Client: The target is a flavin reductase-like domain-containing protein from Sulfurovum, and the binder is a 72-residue minibinder.

Target sequence: MPYKGVLMFNVYETPEKSGHSQPRVAALLACKGNLMAASWHMPISKSPFRYAVAVREENYTHALLHAHGSFTLNFLPYEYYETVDLMGRLHGNECDKFAASKLKSQQVDISGNHLLDASDFIYECNVCDTYTNGDHTVFIADVVRIYVNAHQSKEPLLFLGRGHYAAACKEIMVEKPQ

Starting binder: SSSSEDSEKAKKIYKEMEKIADEMNSGKFSEELWKEFLKLFLELVDVSDVPSEILKKAAALYIELYRKFIKK

Predicted structure:
């Protein structure tokens, strides 16, 4: 007879649908006039500072990153949850996502990529390596510049699943040892 | 440039992308052909007011070639 349980746990049978590792910080990836909602990203090196973003191969951004080789990762405050959600639902090869976003931006001189004015902070990224795993490519990038908003101190936007968002709770600071 | 001129420029670039795709599909794949395809894709994206129909075709061609020749 098959063993169905281990103490207080059940086997979750559809791992490809798992949302159990949420929340994740939500950001907007900008590349060549396109915007993509991105929650699959992480730092992967401290020195040099490198950051990775996983992009689905069918996503228009996948082609843009391979062709252009640079992007910005824009971390918007919690109040922009509707705009970030919209960017996650639209396809950049079918519409002008910047116009749809109504976000103001500035362009980087060298790359021409956009810096979103509403961001708390921005990583300017140059792709230096890629790793394809399953249905996503991990784009590994050198973070060549970090922009910090002068009025920073906003609640970060957390992704909980399609159509579900949260802000971070009140900060808890642990007493520093001597 | 005007919307009509941008549309014609985009069509010319896409036709060149198709020629490269035809070469790759005929068994003549090379890293240089792939790099040229990506360069043209970037040139296409940089055309002002690119018709969405052309972008959709280019994106579809990209993923076809990527899956056949680039993805393991």

How does this design sit?

Consultant: Every structure and binding outcome here comes from computation, not measurement. The binder's second helix lays L38, F41, L42 and V45 against the target helix running from Y60 to H68, while its D46 forms a salt bridge with target K32. Its third helix extends from the target's N93 and E94, past H62 and H66, to the acidic pair E57 and E58. Each round is compared with the parent, the best design so far.

Client: The first round is S7E+K19E, in the binder's first helix. Neither old residue keeps contact with the target.

Consultant: Predicted binding is about the same, so the parent stays. The glutamates also make no lasting contact, which probably explains why the added negative charge matters little.

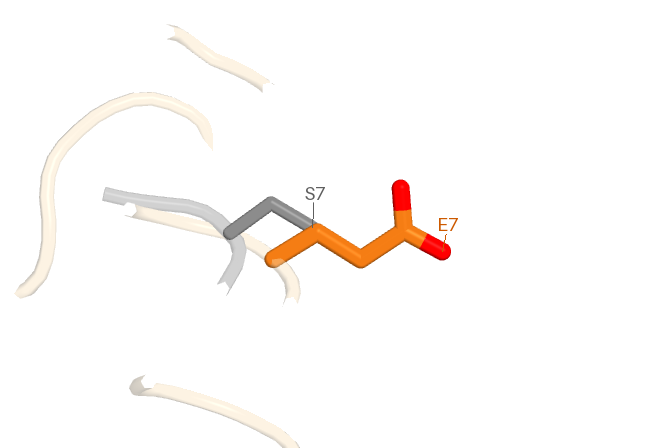
S7E, with the old side chain gray and the new one orange; target residues, blue in these close-ups, are too distant to appear here. Throughout, dashed lines are the polar contacts of just the one model drawn; the text counts only contacts that most of the models share.

Client: What about S52N? That third-helix serine touches target E94.

Consultant: It scores level with the parent and is not kept. Asparagine still touches E94 and adds a hydrogen bond to its backbone, apparently too little to matter.

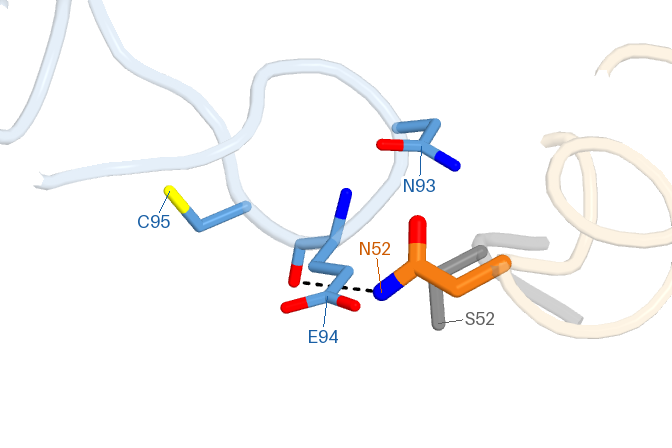
S52N beside target N93, E94 and C95.

Client: Next is K71F, in the binder's tail. The lysine forms a salt bridge with target E57, touches T132 and hydrogen-bonds to the G134 backbone.

Consultant: That is a large predicted loss, and K71 stays. Phenylalanine retains only the T132 contact. Its ring offers neither charge nor a hydrogen-bond donor, both of which this site seems to reward.

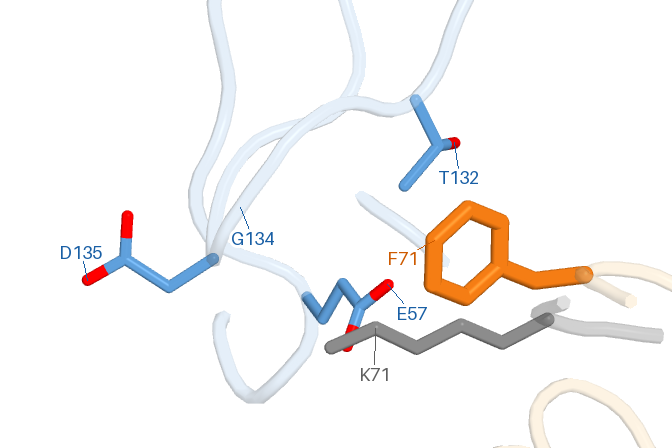
K71F with target E57, T132, G134 and D135.

Client: And S48P+S52K? Binder S48 lies in a loop with no stable target contact, while S52 touches target E94.

Consultant: Predicted binding is stronger, and this becomes the parent. K52 reaches along the target's N93, E94 and C95, an acidic neighborhood that should suit lysine. P48 stays off the target but might stiffen its loop, so the credit cannot be divided.

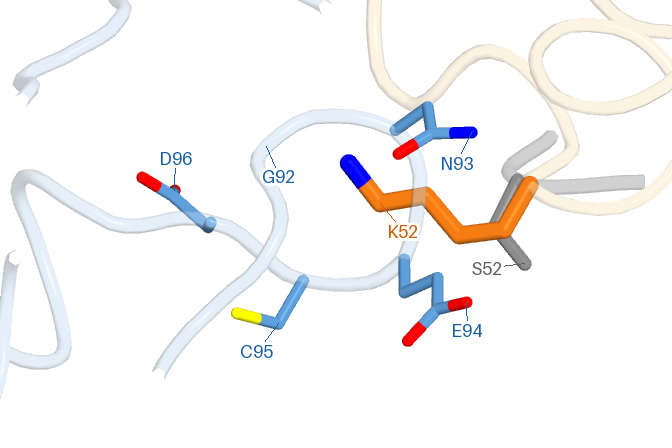
S52K along the target loop from G92 to D96.

Client: Now L55F+K56Y, in the third helix. The leucine meets target N93, and the lysine forms a salt bridge with target E94.

Consultant: The pair is predicted to bind much more weakly and is dropped. F55 only grazes target Y60, Y56 moves to N93, and the binder's K52 loses target C95. The missing salt bridge and the bulk of the rings are both plausible causes.

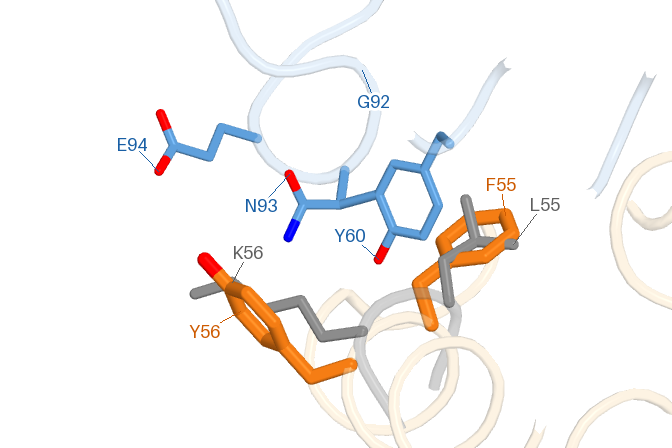
L55F+K56Y with target Y60, G92, N93 and E94.

Client: How does L38W fare? This second-helix leucine rests against target A67.

Consultant: It scores far below the parent, so leucine stays. Tryptophan touches target H66 as well as A67, so lost contact is no explanation. The ring may be too bulky to sit comfortably against that helix.

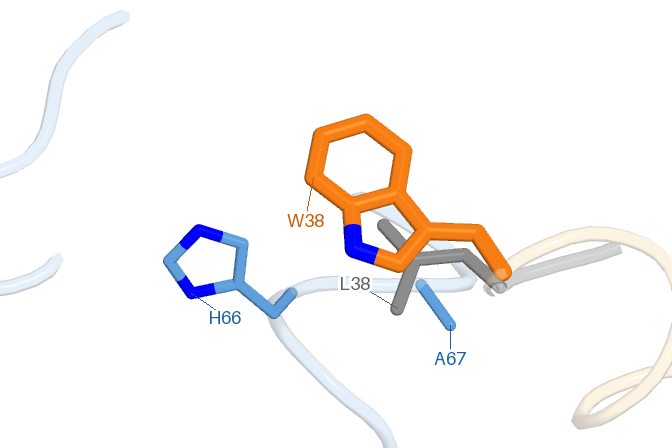
L38W against target H66 and A67.

Client: Then L55I+Y66W. Binder L55 touches target N93; binder Y66 lies against target H62 and H66 and hydrogen-bonds to T132 and T137.

Consultant: This is a predicted gain, and both carry forward. I55 meets target Y60 as well as N93. W66 gives up the hydrogen bonds but spreads over target E57, H62, H66 and T132. Broader packing may outweigh those bonds, though either substitution could be responsible.

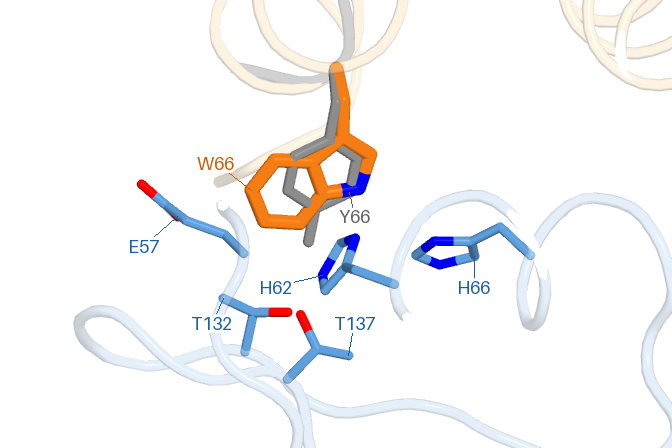
Y66W among target E57, H62, H66, T132 and T137.

Client: What of I55L+R67E? The isoleucine contacts target Y60 and N93, and the third-helix arginine forms salt bridges with target E57 and E58.

Consultant: Predicted binding is weaker, and the parent stands. L55 only brushes its neighbors, while E67 puts negative charge beside the target's glutamates. Repulsion is a likely cause, but looser packing may contribute.

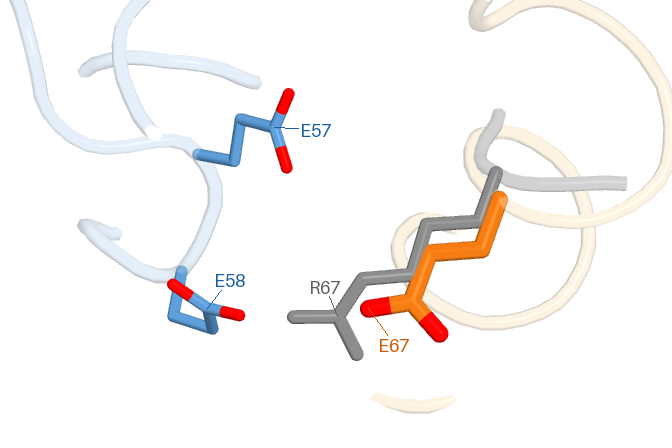
R67E near target E57 and E58.

Client: Take L38I+L42M, in the second helix. L38 touches target A67, and L42 sits against target K32, A67 and H68.

Consultant: By the model, this is far less likely to bind, so both leucines stay. The new residues keep those partners, and I38 adds target H66. However, binder Y62 loses its hydrogen bond to that histidine, and binder W66 loses contact with it. The altered shapes may disturb how the neighboring helix sits.

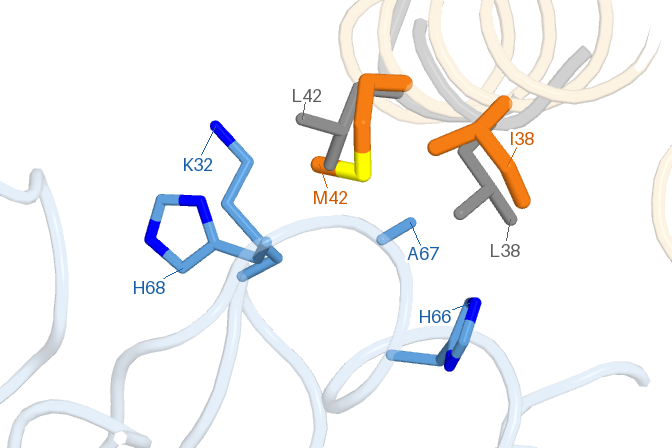
L38I+L42M with target K32, H66, A67 and H68.

Client: And K52I+K71Q? In this parent, K52 touches target E94 and C95 and hydrogen-bonds to the G92 and C95 backbones. K71 engages target E57, T132 and G134.

Consultant: The predicted loss is large, and both lysines remain. I52 touches target N93 and E94 but cannot make the side-chain hydrogen bonds. Q71 still bonds to G134, with a neutral hydrogen bond replacing the E57 salt bridge. Removing positive charge at either end could be costly.

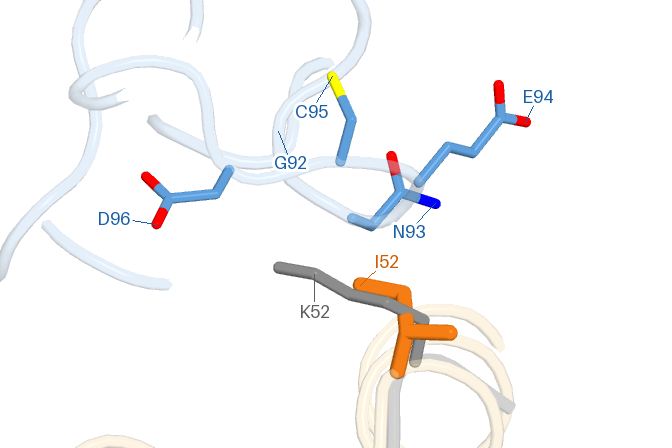
K52I beside the target stretch from G92 to D96.

Client: What does L42F do alone? The leucine's target partners are K32, A67 and H68.

Consultant: It is predicted to bind far more weakly and is discarded. Phenylalanine meets the same partners, so the contacts do not explain this. A rigid ring may simply fit less well.

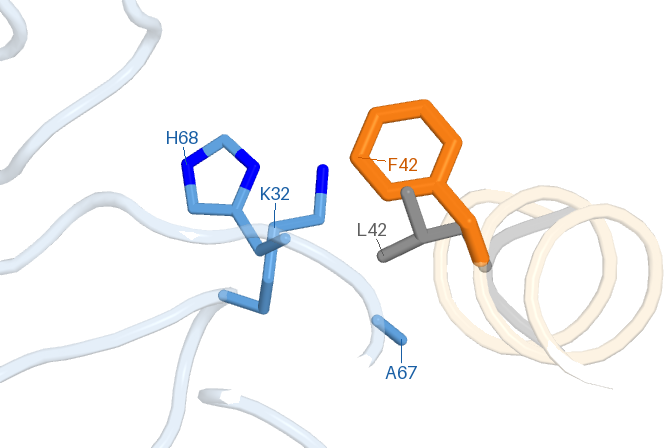
L42F with target K32, A67 and H68.

Client: Next comes L38F+K52S. L38 meets target A67, and K52 holds the target loop at G92, E94 and C95.

Consultant: Predicted binding is much weaker, so neither is kept. F38 touches target H66 and A67, as tryptophan does, while S52 reaches only E94. An oversized ring and lost backbone hydrogen bonds could each hurt.

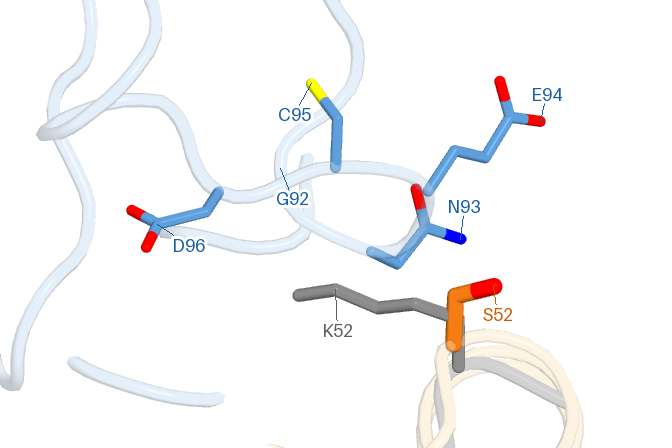
K52S with target G92, N93, E94, C95 and D96.

Client: How about W66S? The tryptophan covers target E57, H62, H66 and T132.

Consultant: It falls far below the parent in the predictions, and tryptophan stays. Serine makes no lasting target contact, and binder K52 and K71 lose their bonds to the target's C95 and G134 backbones, respectively. A large ring here seems to steady the whole helix.

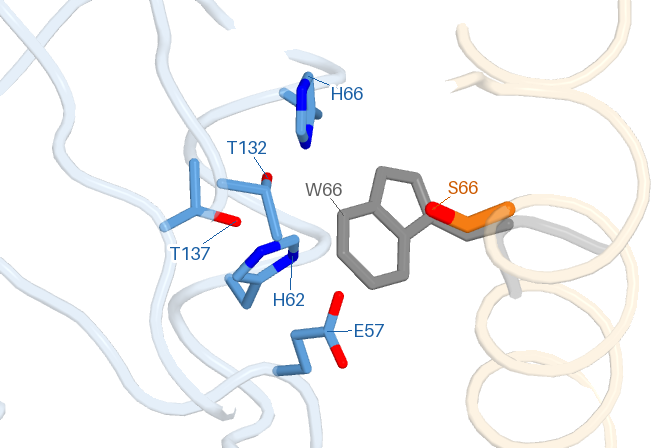
W66S amid target E57, H62, H66, T132 and T137.

Client: And V45F? This second-helix valine touches target L64.

Consultant: It is less likely to bind, by the model, so valine remains. Phenylalanine keeps L64 and reaches target G33 and N34, but binder F41 loses target Y60 and binder K52 loses its backbone bonds. The extra bulk probably nudges the binder out of position.

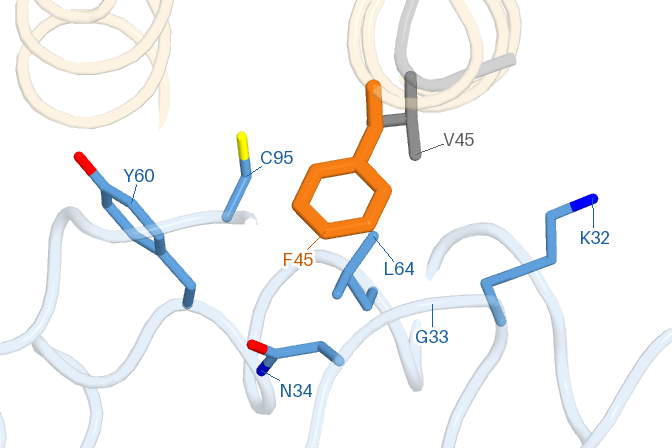
V45F with target K32, G33, N34, Y60, L64 and C95.

Client: Now R67I+K71R. R67 pairs with target E57 and E58; K71 pairs with E57, touches T132 and bonds to the G134 backbone.

Consultant: That brings a predicted loss, leaving the parent in place. I67 has no stable target partner. R71 keeps the salt bridge and T132 but misses G134. Either forfeited polar interaction could account for the drop.

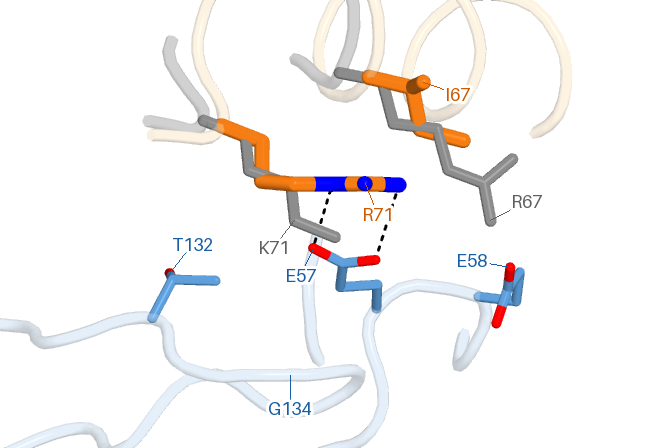
R67I+K71R with target E57, E58, T132 and G134.

Client: What about R67Y, replacing the arginine that pairs with target E57 and E58?

Consultant: Predicted binding is essentially unchanged, and arginine stays. Tyrosine lies against both glutamates and hydrogen-bonds to them, which suggests that a neutral donor with enough reach can stand in for the charge.

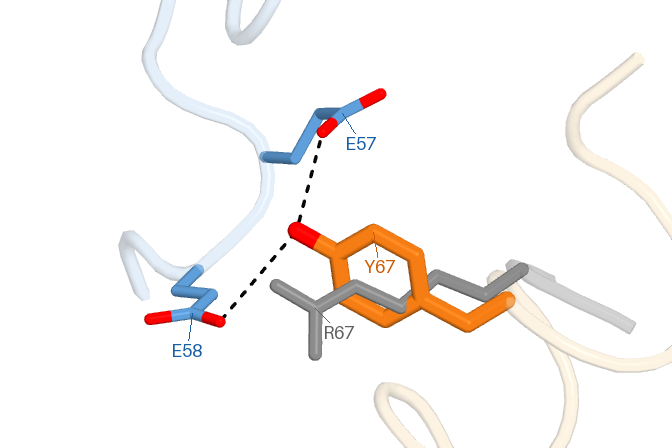
R67Y beside target E57 and E58.

Client: Then V45L+R67K. The valine contacts target L64, and the arginine bridges to target E57 and E58.

Consultant: The pair scores below the parent and is set aside. L45 trades L64 for target K32, and binder F41 again loses target Y60. K67 touches both glutamates but forms a salt bridge only with E58. The shifted packing echoes V45F, though lysine may share the blame.

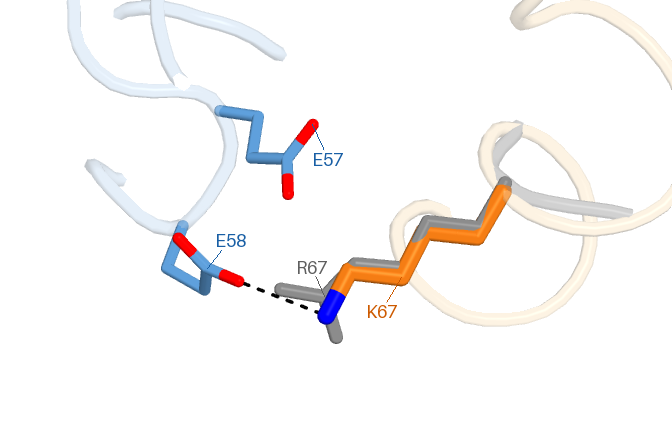
R67K beside target E57 and E58.

Client: And A59H? This third-helix alanine only grazes target Y60.

Consultant: It is predicted to bind more tightly and becomes the parent. Histidine rests against Y60 and hydrogen-bonds to target N93 and the E58 backbone. It appears to fill unused space while linking two target loops, although binder I63 loses target E57.

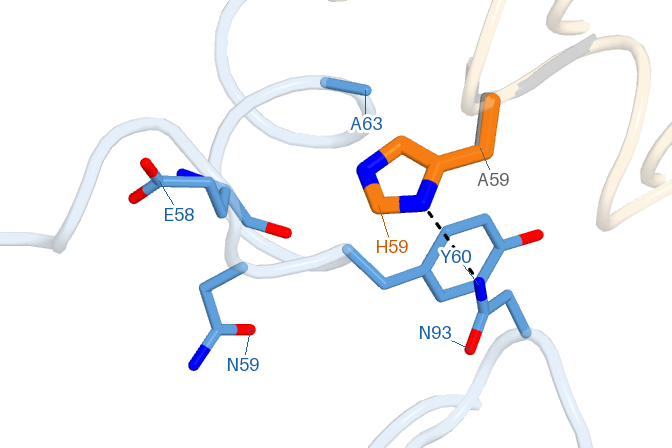
A59H among target E58, N59, Y60, A63 and N93.

Client: Which design is best overall?

Consultant: This one, carrying S48P+S52K+L55I+A59H+Y66W. Its modelled interface is confident, and its predicted binding is much stronger than the starting design's.

Final binder: SSSSEDSEKAKKIYKEMEKIADEMNSGKFSEELWKEFLKLFLELVDVPDVPKEIIKKAHALYIELWRKFIKK

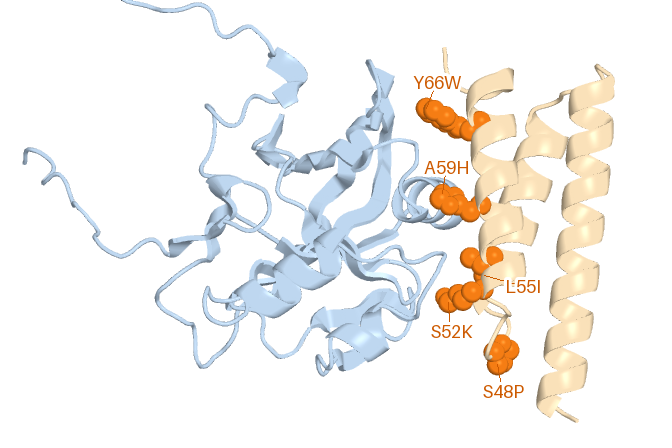
The final complex, with the target pale blue, the binder pale orange and side chains that differ from the start as orange spheres.

Client: So what does this target want from a binder?

Consultant: Against the target helix, the predictions favor modest aliphatic side chains: binder L38, L42 and V45, each of which beats an aromatic replacement. Binder F41, D46 and Y62 also hold contacts, but no round varies them.

In the third helix, they favor a large ring at binder 66 and histidine at 59, which combines packing with hydrogen bonds. Isoleucine appears to suit 55, though it is never changed alone. Facing the target's acidic loops, they favor lysines at binder 52, 56 and 71, with the clearest evidence at 71, and arginine or tyrosine at 67.

The predictions argue against rings at 38, 42 and 45, serine at 66 and phenylalanine at 71. Less certainly, they also disfavor stripping the other lysines or leaving target E57 and E58 facing an acidic or purely hydrophobic residue.